An arginine stands on a strand of the target, the ribonuclease P protein component from Bacteroidota, in a site it shares with hydrophobic side chains and several lysines.

Target sequence: MINSQTLGRTERLKSRKLIEQVFREGKSITAFPLRLTYARSAVAMSPLQAGFTASSKNFKKATDRNRIKRLLREAYRKQKHQLQSLAPEPEGPIVLFIIYTDKELPTFTLVEEKMKQLIDKLLNQLTINP

Starting nanobody: QVQLVETGGGLVQAGGSLRLSCAASGNISSFNELGWYRQAPGKQRELVAAIYRSGSTNYADSVQGRFTISRDNAKNAVYLQMNSLTPEDTAVYFCNAFYFSYSGGPIVEDYWGQGTQVTVSS

Folding the sequences together gives this model.
Amino acid sequence: MINSQTLGRTERLKSRKLIEQVFREGKSITAFPLRLTYARSAVAMSPLQAGFTASSKNFKKATDRNRIKRLLREAYRKQKHQLQSLAPEPEGPIVLFIIYTDKELPTFTLVEEKMKQLIDKLLNQLTINP
Amino acid sequence: QVQLVETGGGLVQAGGSLRLSCAASGNISSFNELGWYRQAPGKQRELVAAIYRSGSTNYADSVQGRFTISRDNAKNAVYLQMNSLTPEDTAVYFCNAFYFSYSGGPIVEDYWGQGTQVTVSS
């Protein structure tokens, strides 16, 4: 039994092939300073997979980038249950990548607020054009 | 590292036209997405138009048929032709350029201009 607020290994997008597909073919949604790019993929092994990153140009220190990734993962983990109801039949699994795009280190409060806006926009988009 | 500078904003009467320009300090031909976003006071920043490396375009429903995005790779420039303007188009308009590559993991670059004000009077 999976806790709705856990983020397991099968829910993380790590495959290079799928990551390249998301950025080649995906659609972007923004809640500045967050950007989300998503696509449907028939080859994904889980109904919902998410990846997280920060720009290496904006953040030269790996520790800063890792901190931002942790904030993004934590905010997503707390709110992803809204997306889990988007069963993939017949449209297929959803793969997405969430990116922090500003130059300043964010607070968790900001990330959490903007994550909510991103997820709300994605839900709207998938309802209208599944 | 790419810097984006928007020009061409200003005050215009309803029904009028404006052309926004975005000058990039570097080569834009390899970017996955080039776009224009806008933000009115108290509102979220929203997509207006995007043009992809393939040449395909995407427009917000509210501007479809009135606005045209284009690019000139030789001049490293992106344009937004805005026709049949209404007061609801009043906003700060931002140029955006998004780059992705893979090197041991995803590498992303997301560049934004400072914005240019467009004000449409009734």

All structures and binding changes here are computed predictions, not laboratory measurements. Numbering runs sequentially along each chain, and residues are the binder's unless marked as the target's.

## Mutant 1

Which is predicted to bind more tightly, Y52K+S54G+S56T or the starting design?

Result: The mutant, which becomes the running best. None of these CDR2 positions had a steady contact, but K52 now hydrogen-bonds to the backbone of target F23 and G26 and lies against target R24 and E25. Lysine plausibly helps, though it is not tested alone.

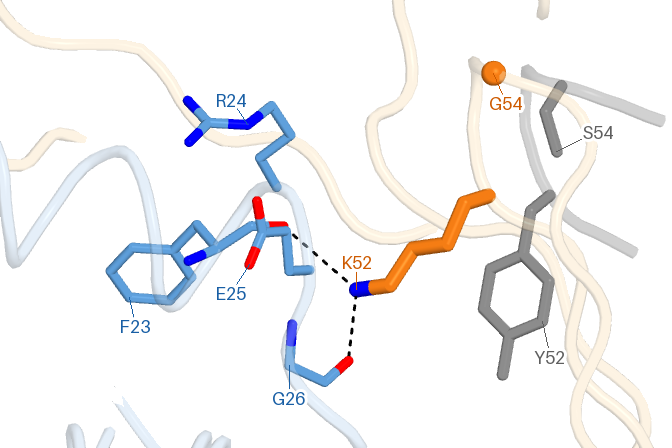
Y52K and S54G near target F23 to G26, with old side chains gray, new ones orange and target residues blue. In every panel, a dashed line is a polar contact in that particular model; the text follows the consensus of the predictions, so the two can differ.

## Mutant 2

Would you expect Y102F+Y111N to destabilise the complex?

Result: No, predicted stability is about the same, and the running best stays. F102 keeps tyrosine's contacts with target R16 and I19, suggesting the hydroxyl is dispensable. N111 lets go of target K57.

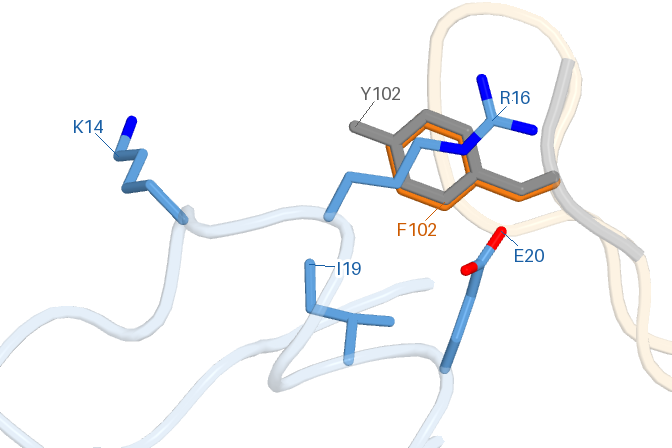
Y102F beside target R16, I19 and E20.

## Mutant 3

Is F98M+F100P a downgrade from the running best?

Result: Yes, a large predicted downgrade. In CDR3, M98 still meets target F23, R35 and I99, but P100 keeps only target F23, losing I19 and E20. Proline covers less of this helix and may also distort the loop.

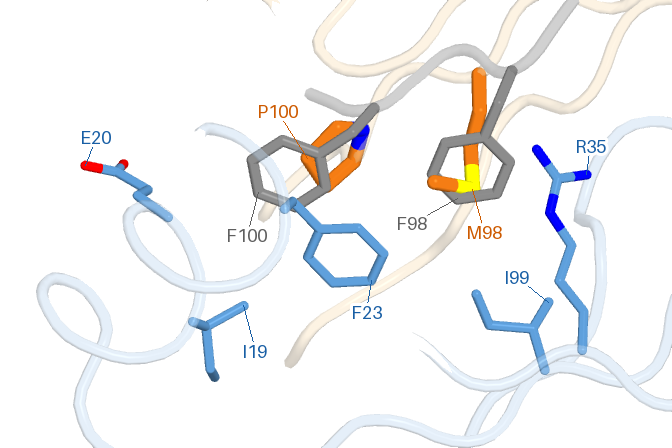
F98M+F100P with target I19, E20, F23, R35 and I99.

## Mutant 4

What would you expect from V108E+D110Y?

Result: Expect much weaker binding. The mutant cannot be placed reliably, so only the old contacts offer clues. Glutamate puts charge where V108 nestled against target F23, T53 and I99, while tyrosine cannot make D110's salt bridge to target R35.

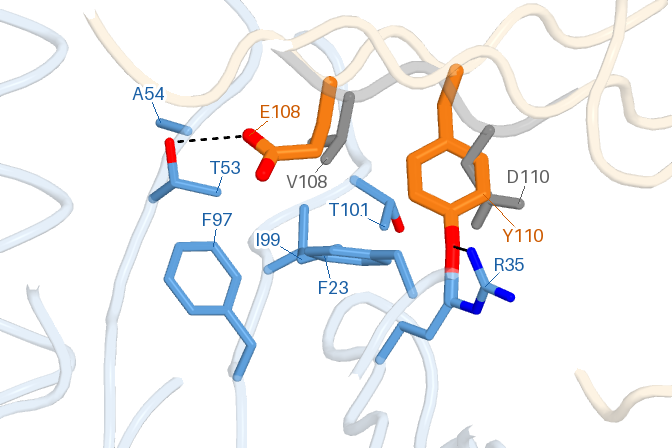
V108E+D110Y with target F23, R35, T53 and I99.

## Mutant 5

Compare F98N+E109K+D110A with the running best: which is predicted to bind more tightly?

Result: The running best, by far. Polar N98 abandons target F23 and I99, and A110 loses the salt bridge to target R35. K109 still touches target K57, now with the same charge. Any of these could hurt.

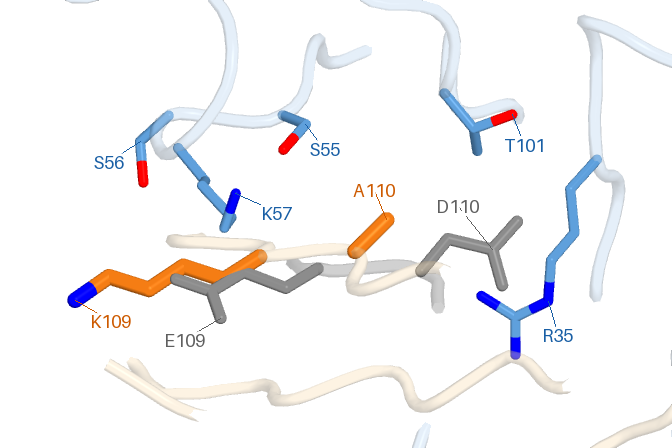
E109K and D110A near target R35, S55 and K57.

## Mutant 6

Is K52W+F100V likely to destabilise the complex?

Result: Yes, the prediction is far worse. W52 only grazes target F23 and G26, without lysine's backbone hydrogen bonds, and the smaller V100 no longer reaches target I19 and E20.

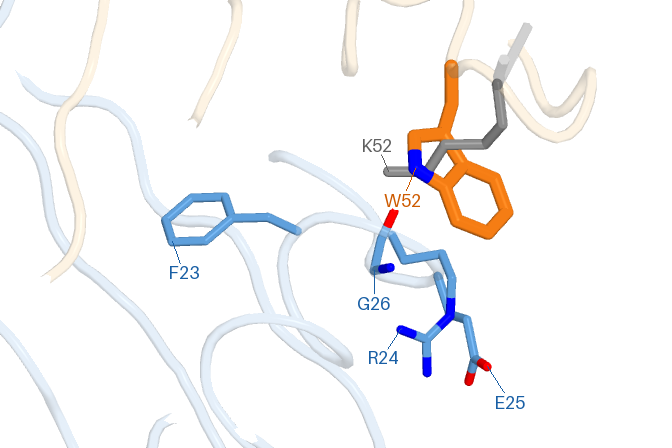
K52W beside target F23 to G26.

## Mutant 7

Should R53S+F98L count as a downgrade?

Result: No, it is a predicted upgrade and the new running best. L98 stays against target F23 and R35 but leaves target I99. S53 brushes target R24, where R53 had no steady contact. Shedding a positive charge may suit this basic surface, and Y37 gains a hydrogen bond to target R35.

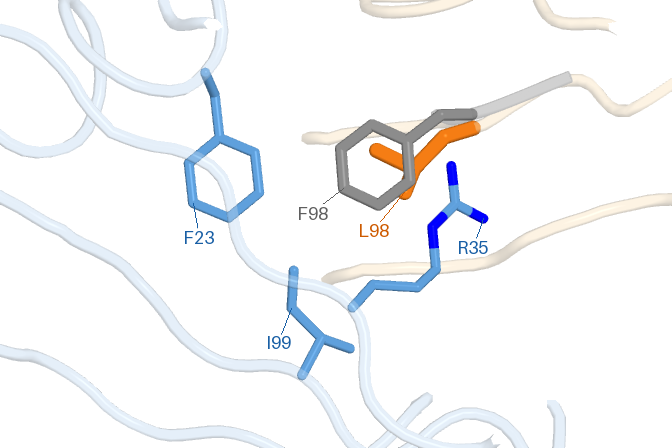
F98L with target F23, R35 and I99.

## Mutant 8

What would N58H+Y102L do to binding?

Result: Expect weaker binding. L102 adds contact with target E20 and a backbone hydrogen bond to target R16. However, H58 loses asparagine's hydrogen bond to the backbone of target S28, perhaps because its ring fits poorly beside that strand.

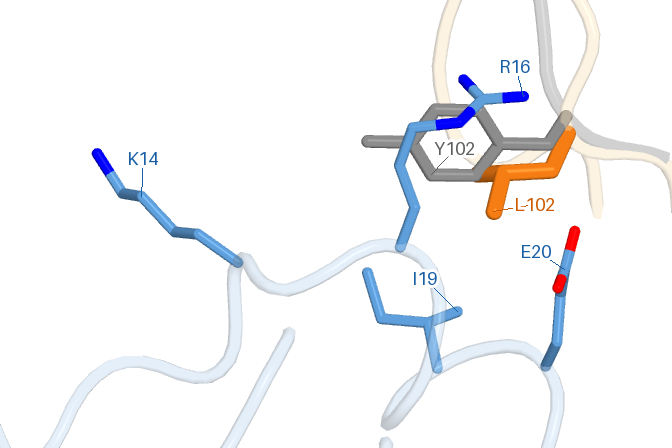
Y102L near target R16, I19 and E20.

## Mutant 9

Which should bind more tightly, Y102W+E109Y or the running best?

Result: Neither; they are predicted to be equivalent, and the running best stays. W102 adds target I19 and Y109 adds target S56, but D110 loses its salt bridge to target R35, possibly offsetting the extra packing.

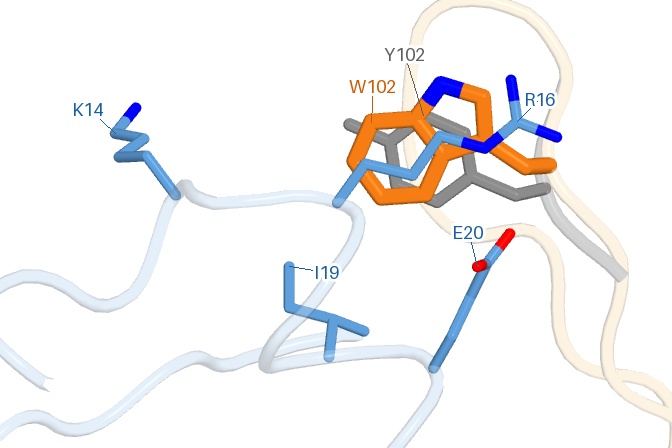
Y102W beside target R16, I19 and E20.

## Mutant 10

Would T56R+D110M destabilise the complex?

Result: Yes, it is predicted to be far less stable. R56 keeps the hydrogen bond to the backbone of target E25 but brings positive charge near target K27. M110 touches target R35 without pairing with its charge. Both changes look electrostatically unfavourable.

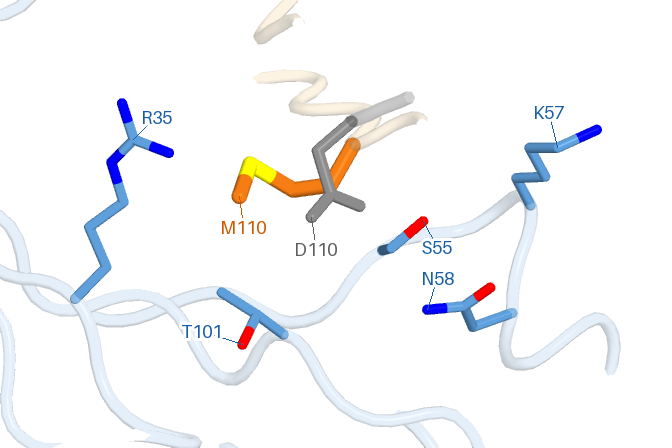
D110M with target R35, K57 and T101.

## Mutant 11

Is N58S+Y102L a step down from the running best?

Result: No, it is a predicted step up and becomes the running best. S58 preserves the hydrogen bond to the backbone of target S28, while L102 extends from target R16 to I19 and E20. Mutant 8 differs only at position 58, so serine suits that position better than histidine.

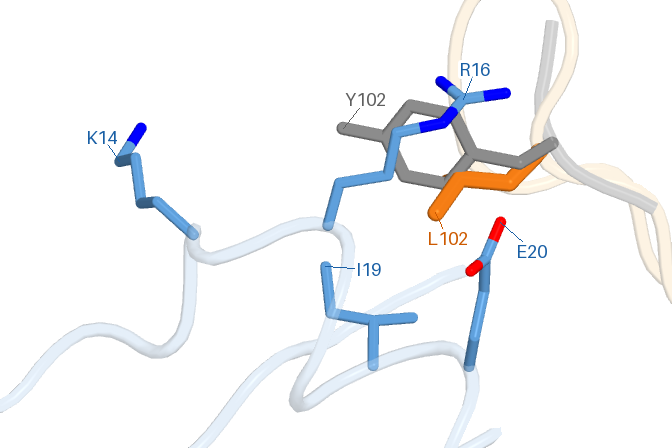
Y102L with target R16, I19 and E20.

## Mutant 12

What would you expect on applying K52Y+S58N+P106D?

Result: Expect much weaker binding. Y52 loses lysine's hydrogen bonds to target G26, S28 and T37, and N58 only skims the strand. D106 trades proline's contact with target F97 for a salt bridge to target K69, apparently too little to compensate.

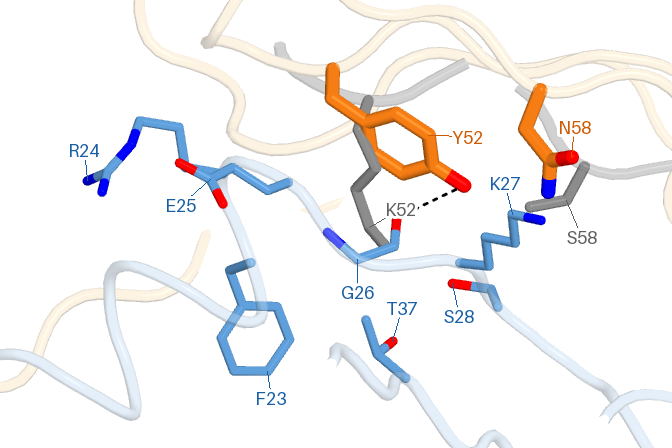
K52Y and S58N near target F23 to S28 and T37.

## Mutant 13

Between K52Y+T56S and the running best, which has the tighter predicted binding?

Result: The running best, by a wide margin. Y52 again lacks lysine's hydrogen bonds. S56, without threonine's methyl group, loses hold of target E25 and K27, and framework L47 parts from target S28 and T30.

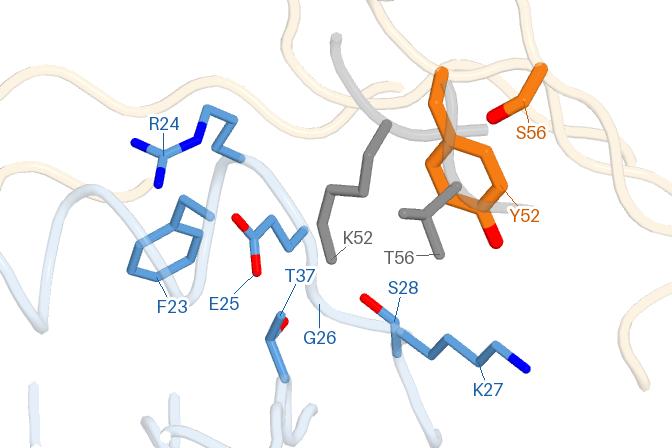
K52Y+T56S beside target F23 to S28 and T37.

## Mutant 14

Do you expect E33R+E109N to destabilise the complex?

Result: Yes, the predicted loss is large. N109 gains hydrogen bonds to target S55, S56 and K57. In CDR1, however, E33's salt bridge to target R35 gives way to neighbouring positive charges, whose repulsion probably outweighs that gain.

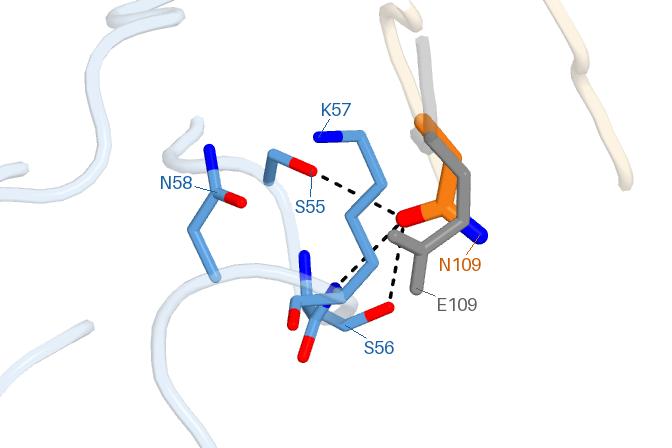
E109N near target S55, S56 and K57.

## Mutant 15

Should K52Q+D110Y be considered a downgrade?

Result: Yes, a large one in the prediction. Neutral Q52 retains only target R24 and S28 from lysine's network. Y110 hydrogen-bonds to target R35 but gives up aspartate's charge and its backbone bond to target K57.

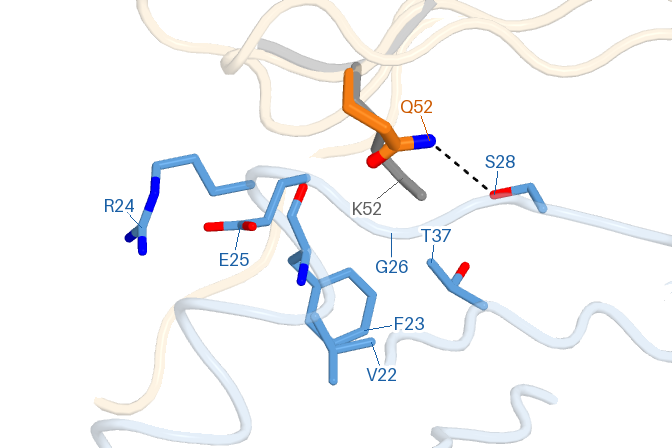
K52Q with target F23, R24, G26, S28 and T37.

## Mutant 16

How would you expect F100V+Y111G to affect binding?

Result: Expect little change, so the running best stays. V100 loses target I19 and E20, and G111 hardly reaches target K57, while P106 and V108 gain backbone hydrogen bonds. This tolerance suggests that K52W was the larger problem in mutant 6, although the backgrounds differ.

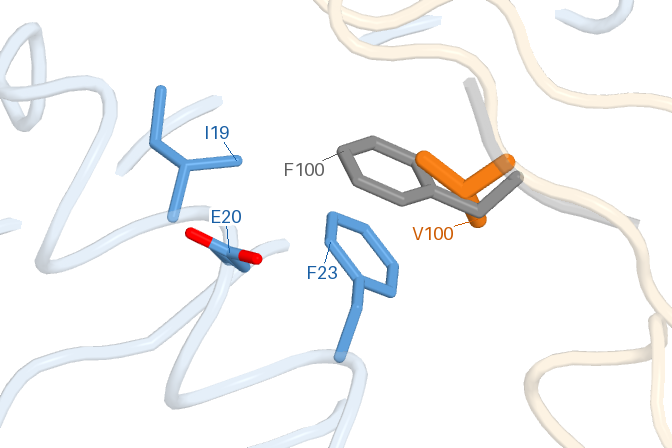
F100V beside target I19, E20 and F23.

## Mutant 17

Compare N32D+L102A with the running best: which should bind more tightly?

Result: Neither; the predictions are alike, and the mutations are not kept. Position 32 grazes target F23 either way. A102 loses target I19 but keeps R16 and E20, so bulk seems optional here.

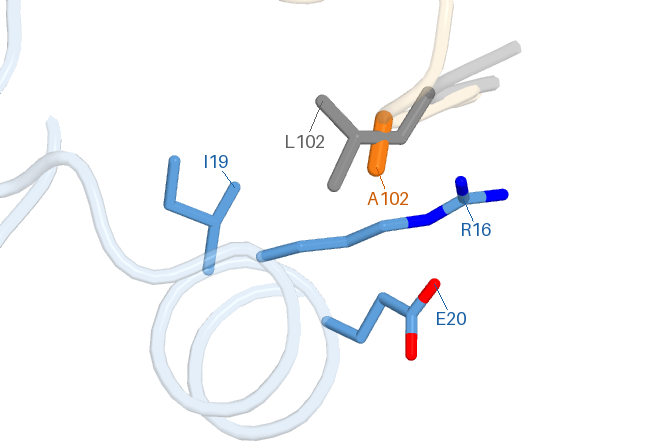
L102A near target R16, I19 and E20.

## The design and its target

The overall best is mutant 11, predicted to bind far better than the start, with a confidently modelled interface. It carries Y52K+R53S+S54G+S56T+N58S+F98L+Y102L.

Final sequence: QVQLVETGGGLVQAGGSLRLSCAASGNISSFNELGWYRQAPGKQRELVAAIKSGGTTSYADSVQGRFTISRDNAKNAVYLQMNSLTPEDTAVYFCNALYFSLSGGPIVEDYWGQGTQVTVSS

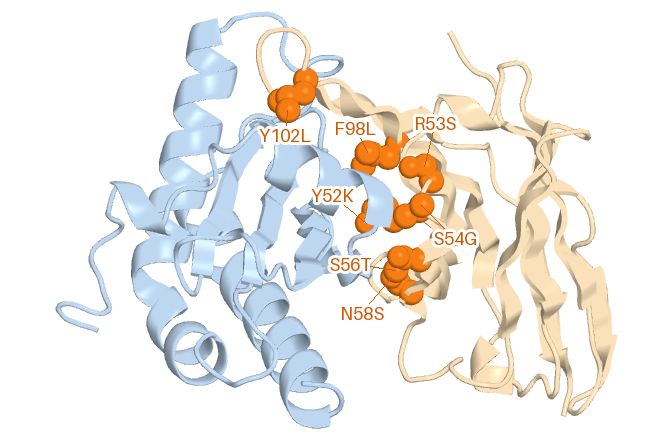
The final complex, with the target pale blue, the binder pale orange and side chains that differ from the start as orange spheres.

In CDR2, the predictions favour lysine at 52, hydrogen-bonding to target G26, S28 and T37, with small polar T56 and S58 bonding to the target's backbone. In CDR3, they favour hydrophobic side chains at 98, 100 and 108 around target F23. Near target R35, they favour acidic E33 and D110, although only E33 forms a salt bridge in the final model. Positions 102 and 111 tolerate varied side chains.

Because the mutations come in groups, individual roles remain inferences. Still, the predictions argue against replacing K52 or D110, putting polar residues at 98 or 108 or proline at 100, and adding positive charge beside target K27 or R35.